# Design review: a nanobody against a Haloferacales HPr protein

The target is an HPr family phosphocarrier protein from Haloferacales, or possibly one domain of it.

Target sequence: MERVVTVVPEDGLHARPAAKFVETAGEYEARVTVEPVDESRPAVAADSMLAVTGLGIKGGNSVKLVADGDDAEAVLDALEAVLTETVDESQ

Starting nanobody (VHH): QVQLVESGGGLVQAGGSLRLSCAASGITVSTFTMAWYRQDPGKQRALVARINRKGRIRYDDSVKGRFTISRDNAKNTVHLQMNSLKPEDTAVYYCNALDIFTGEDYWGQGTQVTVSS

Computed backbone of the complex, before any changes:
Amino acid sequence: MERVVTVVPEDGLHARPAAKFVETAGEYEARVTVEPVDESRPAVAADSMLAVTGLGIKGGNSVKLVADGDDAEAVLDALEAVLTETVDESQ
Amino acid sequence: QVQLVESGGGLVQAGGSLRLSCAASGITVSTFTMAWYRQDPGKQRALVARINRKGRIRYDDSVKGRFTISRDNAKNTVHLQMNSLKPEDTAVYYCNALDIFTGEDYWGQGTQVTVSS
Repeated sequence: MERVVTVVPEDGLHARPAAKFVETAGEYEARVTVEPVDESRPAVAADSMLAVTGLGIKGGNSVKLVADGDDAEAVLDALEAVLTETVDESQ
Repeated sequence: QVQLVESGGGLVQAGGSLRLSCAASGITVSTFTMAWYRQDPGKQRALVARINRKGRIRYDDSVKGRFTISRDNAKNTVHLQMNSLKPEDTAVYYCNALDIFTGEDYWGQGTQVTVSS
């Protein structure tokens, strides 16, 4: 199952937004990968902070998420919310 | 001052076992996302296993069923039990602690694991 999301947080996939993304991906059973839509970098594991921040994704860039597992739709919904700031669990 | 100190690496024959330990100070392992990474020569460190604050665990597919990550909150230590070792498991293994509120993480110095055929 695939989904393309435009990243909203100013920091992109760095610092606290990246930590939320990685932690969220790790709470589901599905295996998730993330890659830049422009294919400048290969897909990486969405639950690895080092791999995710190494993509160099900035705010306004688009990424492709690929999830494989029984809860694939749920994890993609949750990750899209993190990338677009539609959910704030730390407030 | 945060310190992560790995131990338990070494040379072992294929099919053998090792238990890696990561002793933490300056942080509480139960409130961080803790992980083990491996590094092959010329490559970036790759995630092997992680355990989050809620105790949810994830493994890389290549080690699932063979490796077990665990956390001992009383000793402030994280372990990686490595069973059924293969030569492909040869790498430097690093402990990592991620602060999910700041996005900062901390690394140990690494411990060499060498698996001979």

The site spans the target's helical residues R16, A19, V22, E23, G26, E27, M49 and L50, the strand residue R31, and the loop residues A15, Y28, E29, D47 and S48. Numbering is sequential along each chain and follows no antibody scheme.

All structures and outcomes here are computed predictions, with nothing measured in the lab. Each round makes its swaps on the best design so far.

## The CDR2 and CDR3 contacts

Round 1 makes the swaps N52L and L98I. In CDR2, N52 hydrogen-bonds to the target's E23, while L98 in CDR3 rests against the target's A19 and M49. The modelled interface deteriorates sharply, and the starting design stays. The variant has no reliable placement on the target. Leucine cannot make asparagine's side-chain hydrogen bond, and isoleucine branches closer to the backbone than leucine, so either swap could be responsible.

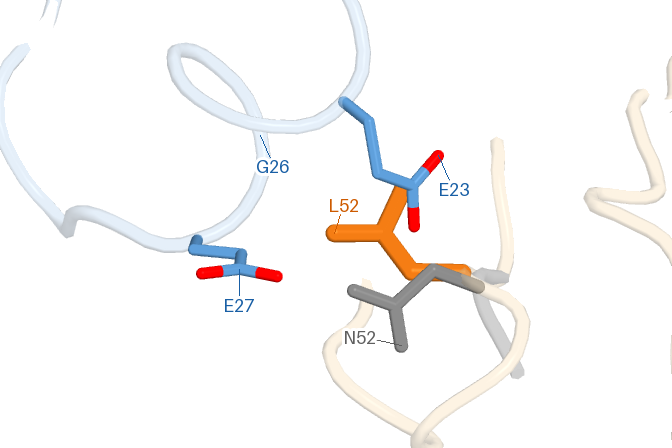
N52L laid onto the earlier pose near target E23, G26 and E27, with the old side chain gray, the new one orange and target residues blue. Throughout, dashed lines are the polar contacts of just the one model drawn; the description keeps to bonds found in a majority of the models.

Round 2 combines R56K, I100V and D105E. R56 forms a salt bridge with target E29 and lies against E27, hydrogen-bonding to its backbone. I100 contacts target E23, and D105 grazes target M49. This variant ranks better and becomes the best design so far. K56 keeps the salt bridge and packing without the hydrogen bond, V100 still meets E23, and the binder's T33 now packs there too. E105 settles against M49, so its extra methylene may help, though no swap is tested alone.

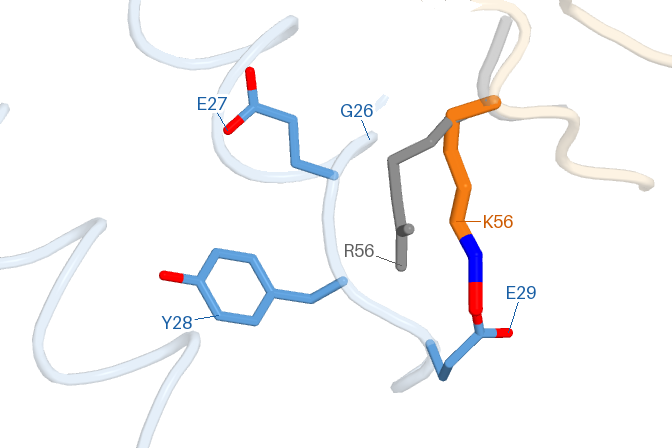
R56K beside target G26, E27, Y28 and E29.

Round 3 alters CDR3 with L98H, F101Y and E105I. L98 and E105 both lie against target M49, and F101 brushes target R16. The variant comes out far behind in the prediction and is dropped. No dependable complex emerges. A polar histidine ring may be a poor substitute for leucine beside methionine, but the other swaps could contribute.

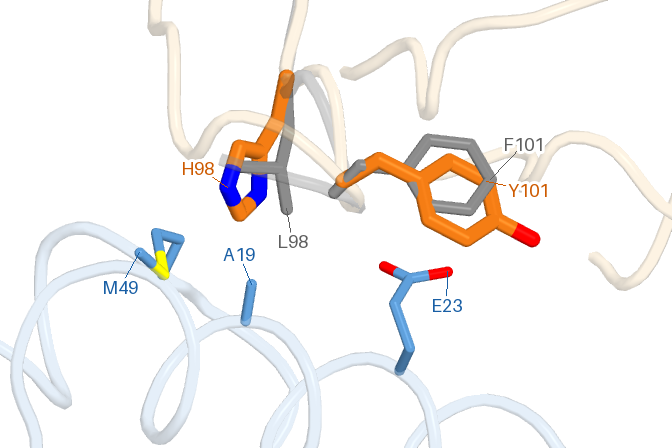
F101Y and L98H overlaid on the earlier pose, with target A19, E23 and M49.

Round 4 tries K56Y and R58K in CDR2. K56 pairs with target E29, while R58 pairs with target D47 and hydrogen-bonds to the target backbone at Y28, E29 and A30. Together the swaps are predicted to impair binding severely, and neither is kept. The docking becomes uncertain, plausibly because tyrosine removes a positive charge facing the acidic E27 and E29.

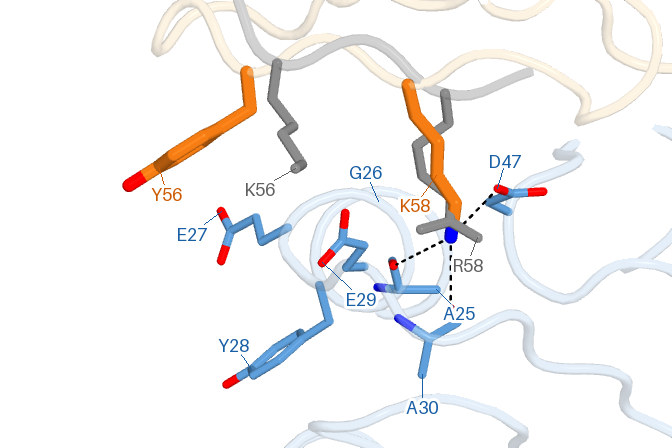
R58K and K56Y with the target's A25 to A30 stretch and D47.

Round 5 introduces F101E and G103R. F101 only skims target R16, and G103 sits at the fringe of target A15, A19 and M49. The result ranks far worse and is discarded. With no trustworthy pose the cause is open, but arginine may need room that glycine does not, and it brings a positive charge toward R16.

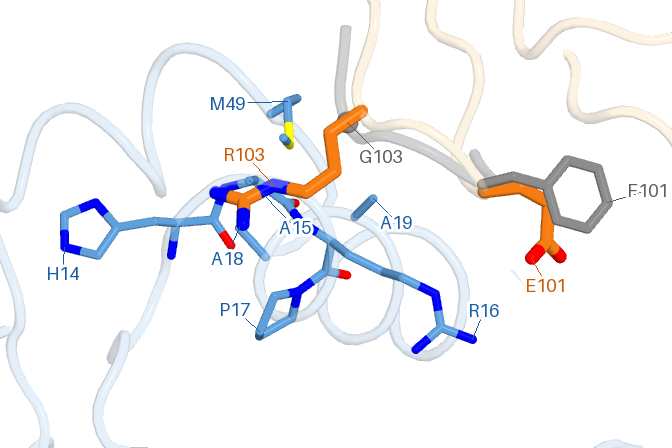
G103R and F101E superimposed on the earlier pose, with target H14 to A19 and M49.

## CDR1 and the CDR3 loop

Round 6 pairs T31D with T102V. T31 in CDR1 has no consistent target contact, and T102 lightly touches target A15 and R16. The modelled interface improves, and both swaps carry forward. D31 still has no steady partner and V102 makes the same glancing contacts, so the contacts do not explain the gain.

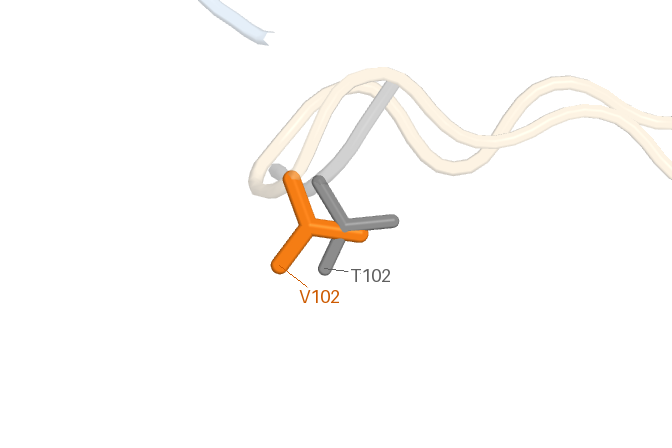
T102V, with no target residue close enough to draw.

Round 7 places L98Y, F101W and E105F in CDR3. L98 and E105 rest on target M49, and the backbone of F101 hydrogen-bonds to target R16. The set is predicted to be very harmful and is left behind. The nanobody has no convincing position, which suggests that the larger aromatic side chains crowd this part of the interface.

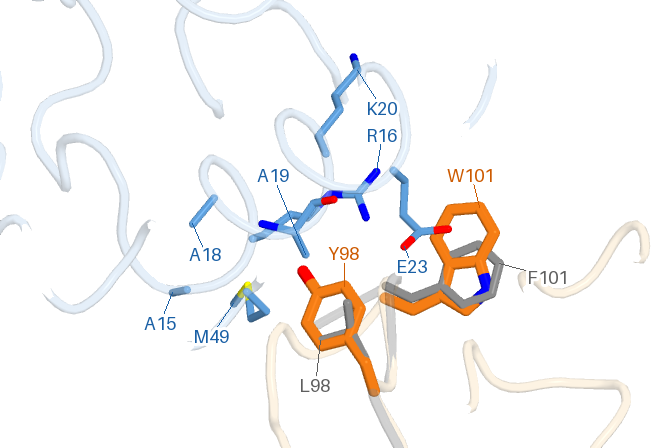
L98Y and F101W laid onto the earlier pose, near target residues including R16, A19 and M49.

Round 8 tests K54N, V100E and E105T. K54 forms a salt bridge with target E27, V100 contacts target E23, and E105 contacts target M49. In the prediction this variant falls far behind, and it is set aside without a reliable pose. Charge is a likely factor, since the swaps remove a lysine facing E27 and put a carboxylate next to E23.

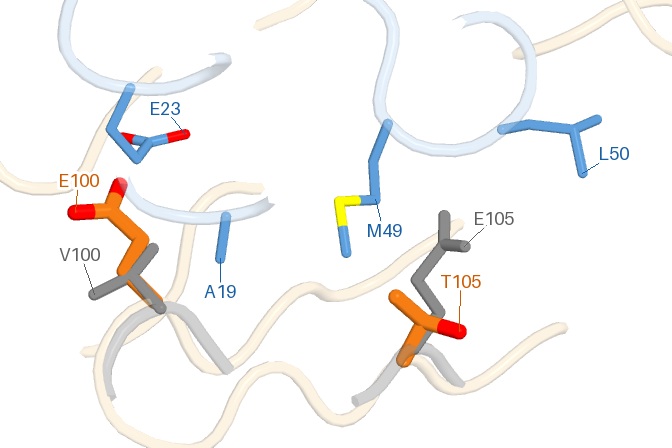
V100E and E105T overlaid on the earlier pose, with target A19, E23, M49 and L50.

Round 9 makes T33I and V100F. Both original residues lie against target E23, and T33 in CDR1 also hydrogen-bonds to it. The pair ranks worse and is not adopted. I33 keeps only the packing, while F100 spreads across target A19, K20 and E23. Elsewhere, binder N52 gains a hydrogen bond to E23, and binder R50 loses one to the backbone of target D47. The ring's broader contact apparently does not make up for the other changes.

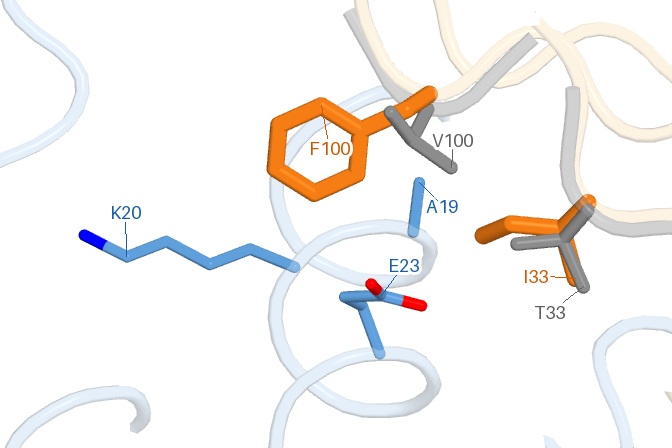
V100F and T33I beside target A19, K20 and E23.

Round 10 couples T33I with F101L. T33 hydrogen-bonds to target E23, and F101 bonds to target R16 through its own backbone. The modelled interface deteriorates, leaving the round 6 design in place. L101 preserves the backbone bond, and I33 touches E23 without a hydrogen bond. The salt bridge to E23 passes from binder R50 to R53, and R50 also loses its bond to the target's D47 backbone. That rearrangement may be the cost, though loss of the phenyl ring could matter too.

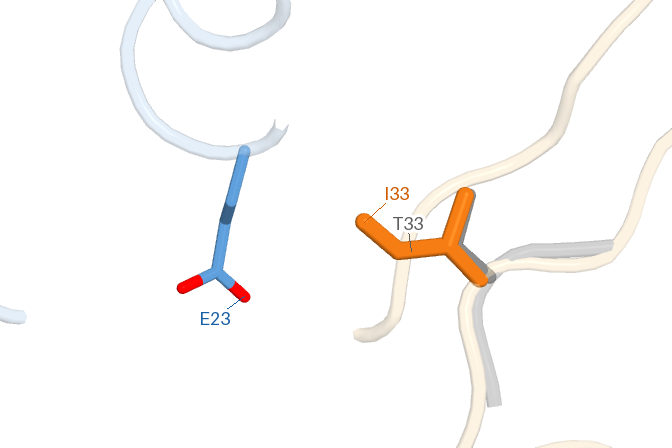
T33I next to target E23.

Round 11 brings in L98R and G103L. L98 sits against target M49, and G103 skirts target A15, R16, A19 and M49. These swaps are predicted to impair binding greatly and are dropped. No clear binding arrangement remains. A charge against methionine and added bulk at the glycine are both plausible causes.

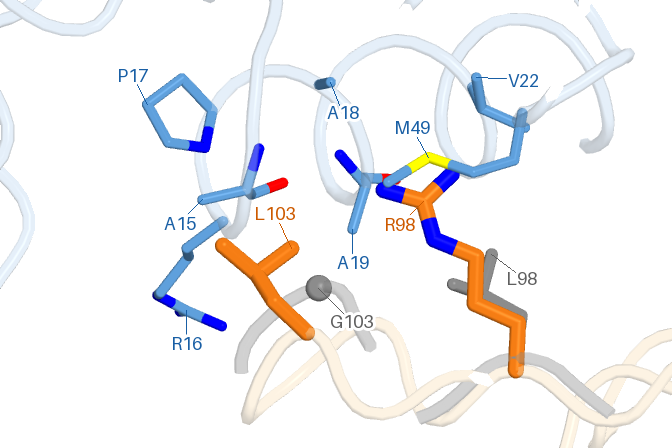
G103L and L98R superimposed on the earlier pose, with target A15 to A19, V22 and M49.

## The surface around target E23, G26 and D47

Round 12 applies R50I and G103E. R50 in CDR2 forms a salt bridge with target E23 and hydrogen-bonds to the backbone of target D47, while G103 lies lightly against the patch around target A19. The variant ranks far worse and is not kept. It cannot be placed with confidence. Isoleucine lacks arginine's reach and charge, and glutamate may not fit where glycine sits.

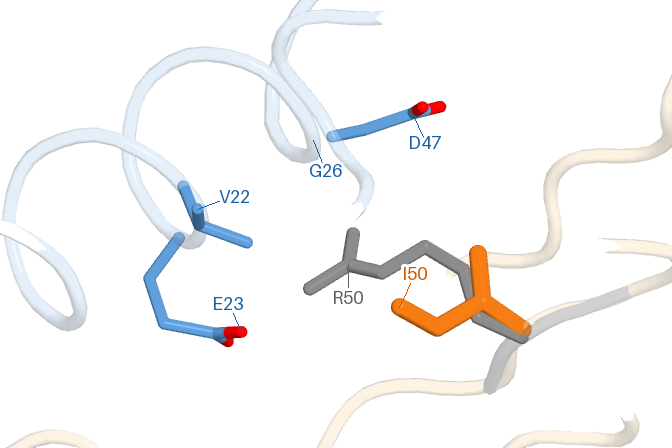
R50I laid onto the earlier pose, with target V22, E23, G26 and D47.

Round 13 tries R50E and L98N, where R50 links target E23 and D47 and L98 covers target M49. The modelled interface deteriorates badly, so both swaps are discarded. There is no credible pose to inspect, but glutamate would probably be repelled by the acidic pair, and asparagine offers methionine little nonpolar surface.

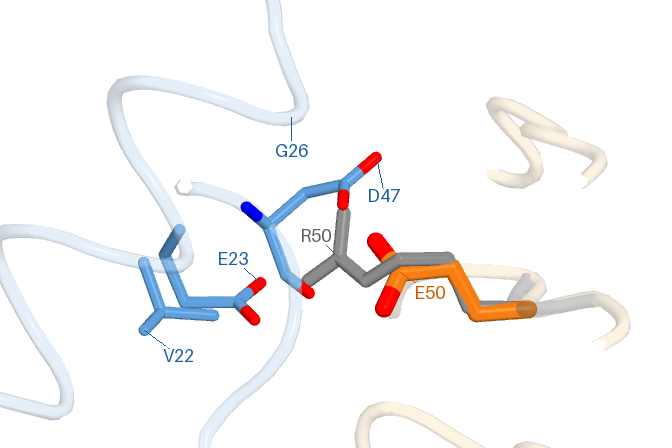
R50E overlaid on the earlier pose, with target V22, E23, G26 and D47.

Round 14 combines T33G and R58K. T33 hydrogen-bonds to target E23. R58 pairs with target D47 and bonds to the target backbone at Y28 and A30, but also lies near the like-charged target R31. This version comes out behind in the prediction and is dropped. K58 keeps the salt bridge and backbone bonds and also reaches the backbone of target A25. G33 loses steady contact, and binder R53 replaces R50 as E23's partner. The missing side chain at position 33 may account for part of the decline.

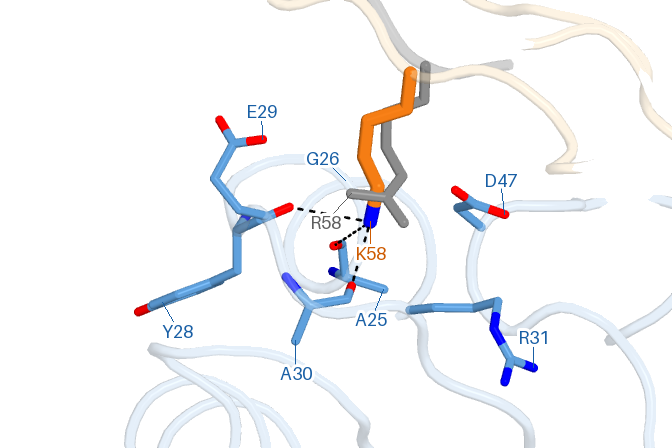
R58K among target A25, G26, Y28 to R31 and D47.

Round 15 makes T33I and R58G, again starting from T33 bonded to target E23 and R58 engaging target G26, Y28, A30 and D47. The combination is predicted to improve binding and becomes the best design so far. I33 rests on E23, and G58 has no stable contact. Binder R50 leaves E23, trades its bond to the D47 backbone for a salt bridge with that residue, and hydrogen-bonds to the G26 backbone.

Removing R58 may make room for R50 and ease repulsion from target R31. Since T33I also appears in variants that rank worse, R58G or the pairing is the likelier source of the gain, though neither swap is isolated.

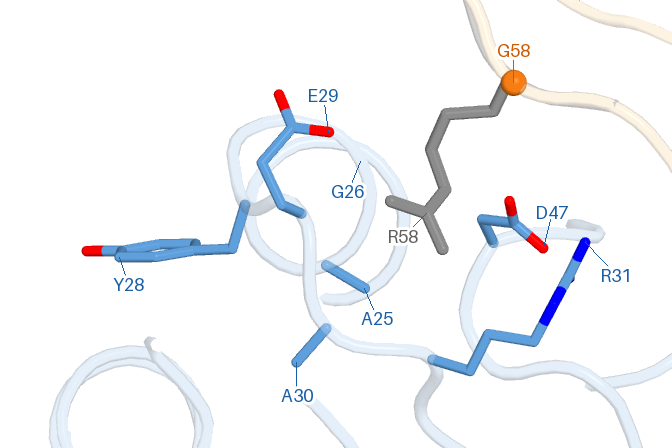
R58G among target A25, G26, Y28 to R31 and D47.

## The target's M49 patch and its acidic neighbours

Round 16 introduces L98F, V102T and E105D. L98 contacts target A19 and M49, V102 grazes target A15 and R16, and E105 leans on M49. The set ranks far worse and is not retained. Its placement is unreliable. Threonine 102 and aspartate 105 are both compatible with the starting complex, so suspicion falls on the bulkier F98, although the background has since changed.

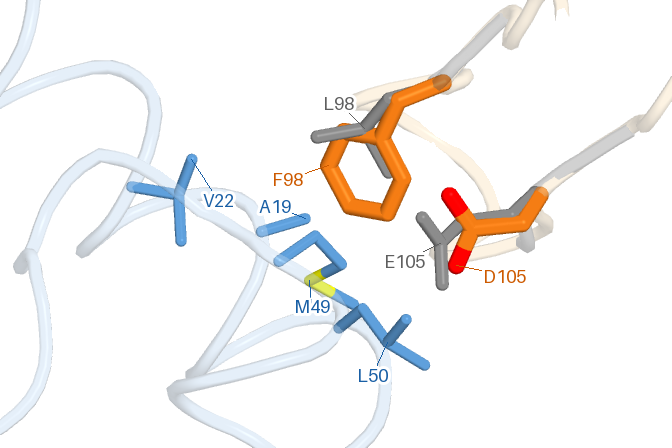
L98F and E105D superimposed on the earlier pose, with target A19, V22, M49 and L50.

Round 17 pairs R50Y with F101W. R50 now holds target G26 and D47, and the F101 backbone bonds to target R16. The swaps are predicted to be strongly harmful, and neither carries forward. No well-defined complex results. Tyrosine cannot replace the salt bridge to D47, and tryptophan may be too large for its place in the loop.

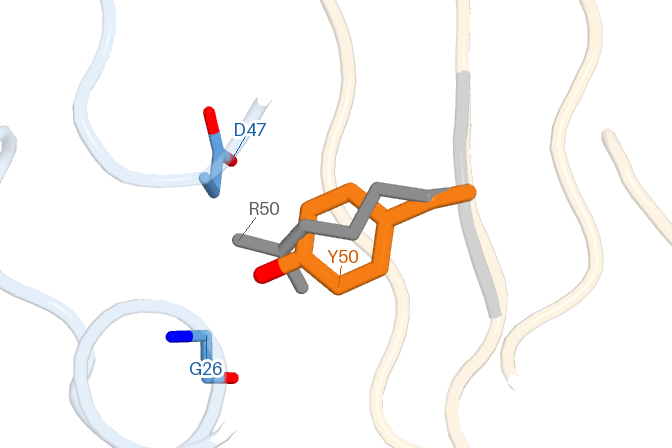
R50Y laid onto the earlier pose beside target G26 and D47.

Round 18 tests R53A, L98E and E105I. R53 forms a salt bridge with target E23, L98 lies on target A19 and M49, and E105 also meets M49. The variant lands far behind in the prediction and is dropped. Its pose is uncertain, but losing the salt bridge while putting an acid on a nonpolar patch could explain the result.

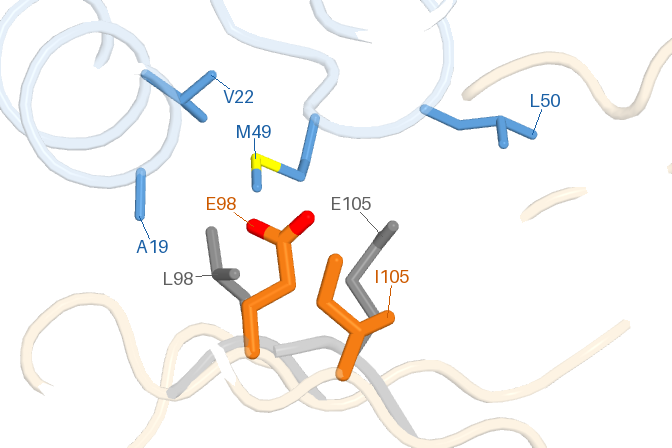
L98E and E105I overlaid on the earlier pose, with target A19, V22, M49 and L50.

Round 19 makes G103K and E105K. G103 has faint contact with target A15, R16, A19 and M49, and E105 rests against M49. The modelled interface deteriorates steeply, and the swaps are not kept. No dependable docking is found. Lysine may crowd the glycine's position, and the added positive charge may be unfavorable near R16.

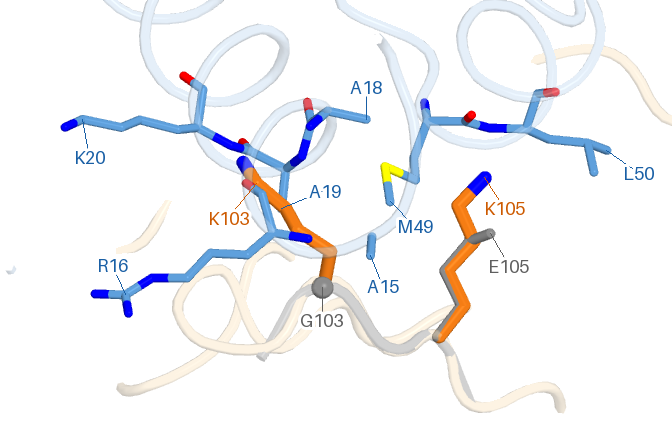
G103K and E105K superimposed on the earlier pose, near target residues including R16, A19, M49 and L50.

## The whole interface

The best design overall comes from round 15 and carries T31D, T33I, R56K, R58G, I100V, T102V and D105E. It ranks far better than the start, and its interface is predicted with confidence.

Final sequence: QVQLVESGGGLVQAGGSLRLSCAASGITVSDFIMAWYRQDPGKQRALVARINRKGKIGYDDSVKGRFTISRDNAKNTVHLQMNSLKPEDTAVYYCNALDVFVGEEYWGQGTQVTVSS

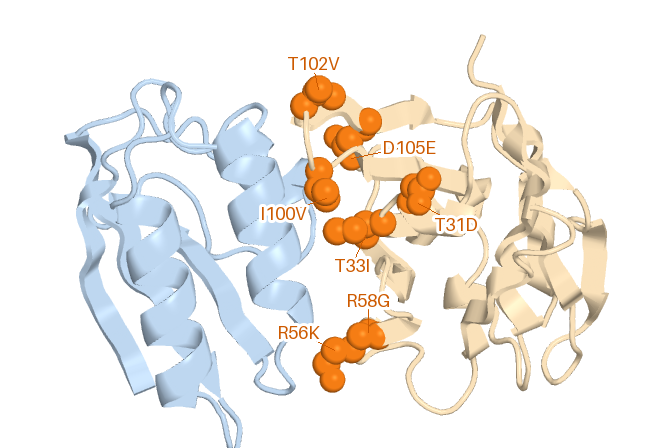
The final complex, with the target pale blue, the binder pale orange and side chains that differ from the start as orange spheres.

The predictions favor positive CDR2 side chains matched to the target's acids: R50 with D47, R53 with E23 and K56 with E29. More positive charge is not always preferred, since glycine at binder position 58, together with isoleucine at 33, ranks above the original arginine and threonine. The nearby target R31 pairs with the binder's acidic D61.

For packing, the predictions favor medium-sized aliphatic residues, with binder L98 on target A19 and M49, and binder I33 and V100 against target E23. Binder E105 adds contact with M49, and F101 reaches target R16 through its backbone. The framework contributes too, although no swap tests it: Y37 hydrogen-bonds to target S48 and the M49 backbone, Y37 and W107 cover target L50, and L47 lies against target D47 and S48.

The predictions disfavor every variant that replaces the binder's L98, G103 or R50, though each such swap comes with others. On that evidence, they favor keeping leucine at 98, glycine at 103 and arginine at 50, while avoiding larger aromatics in CDR3 and new acids facing the target's E23 or D47.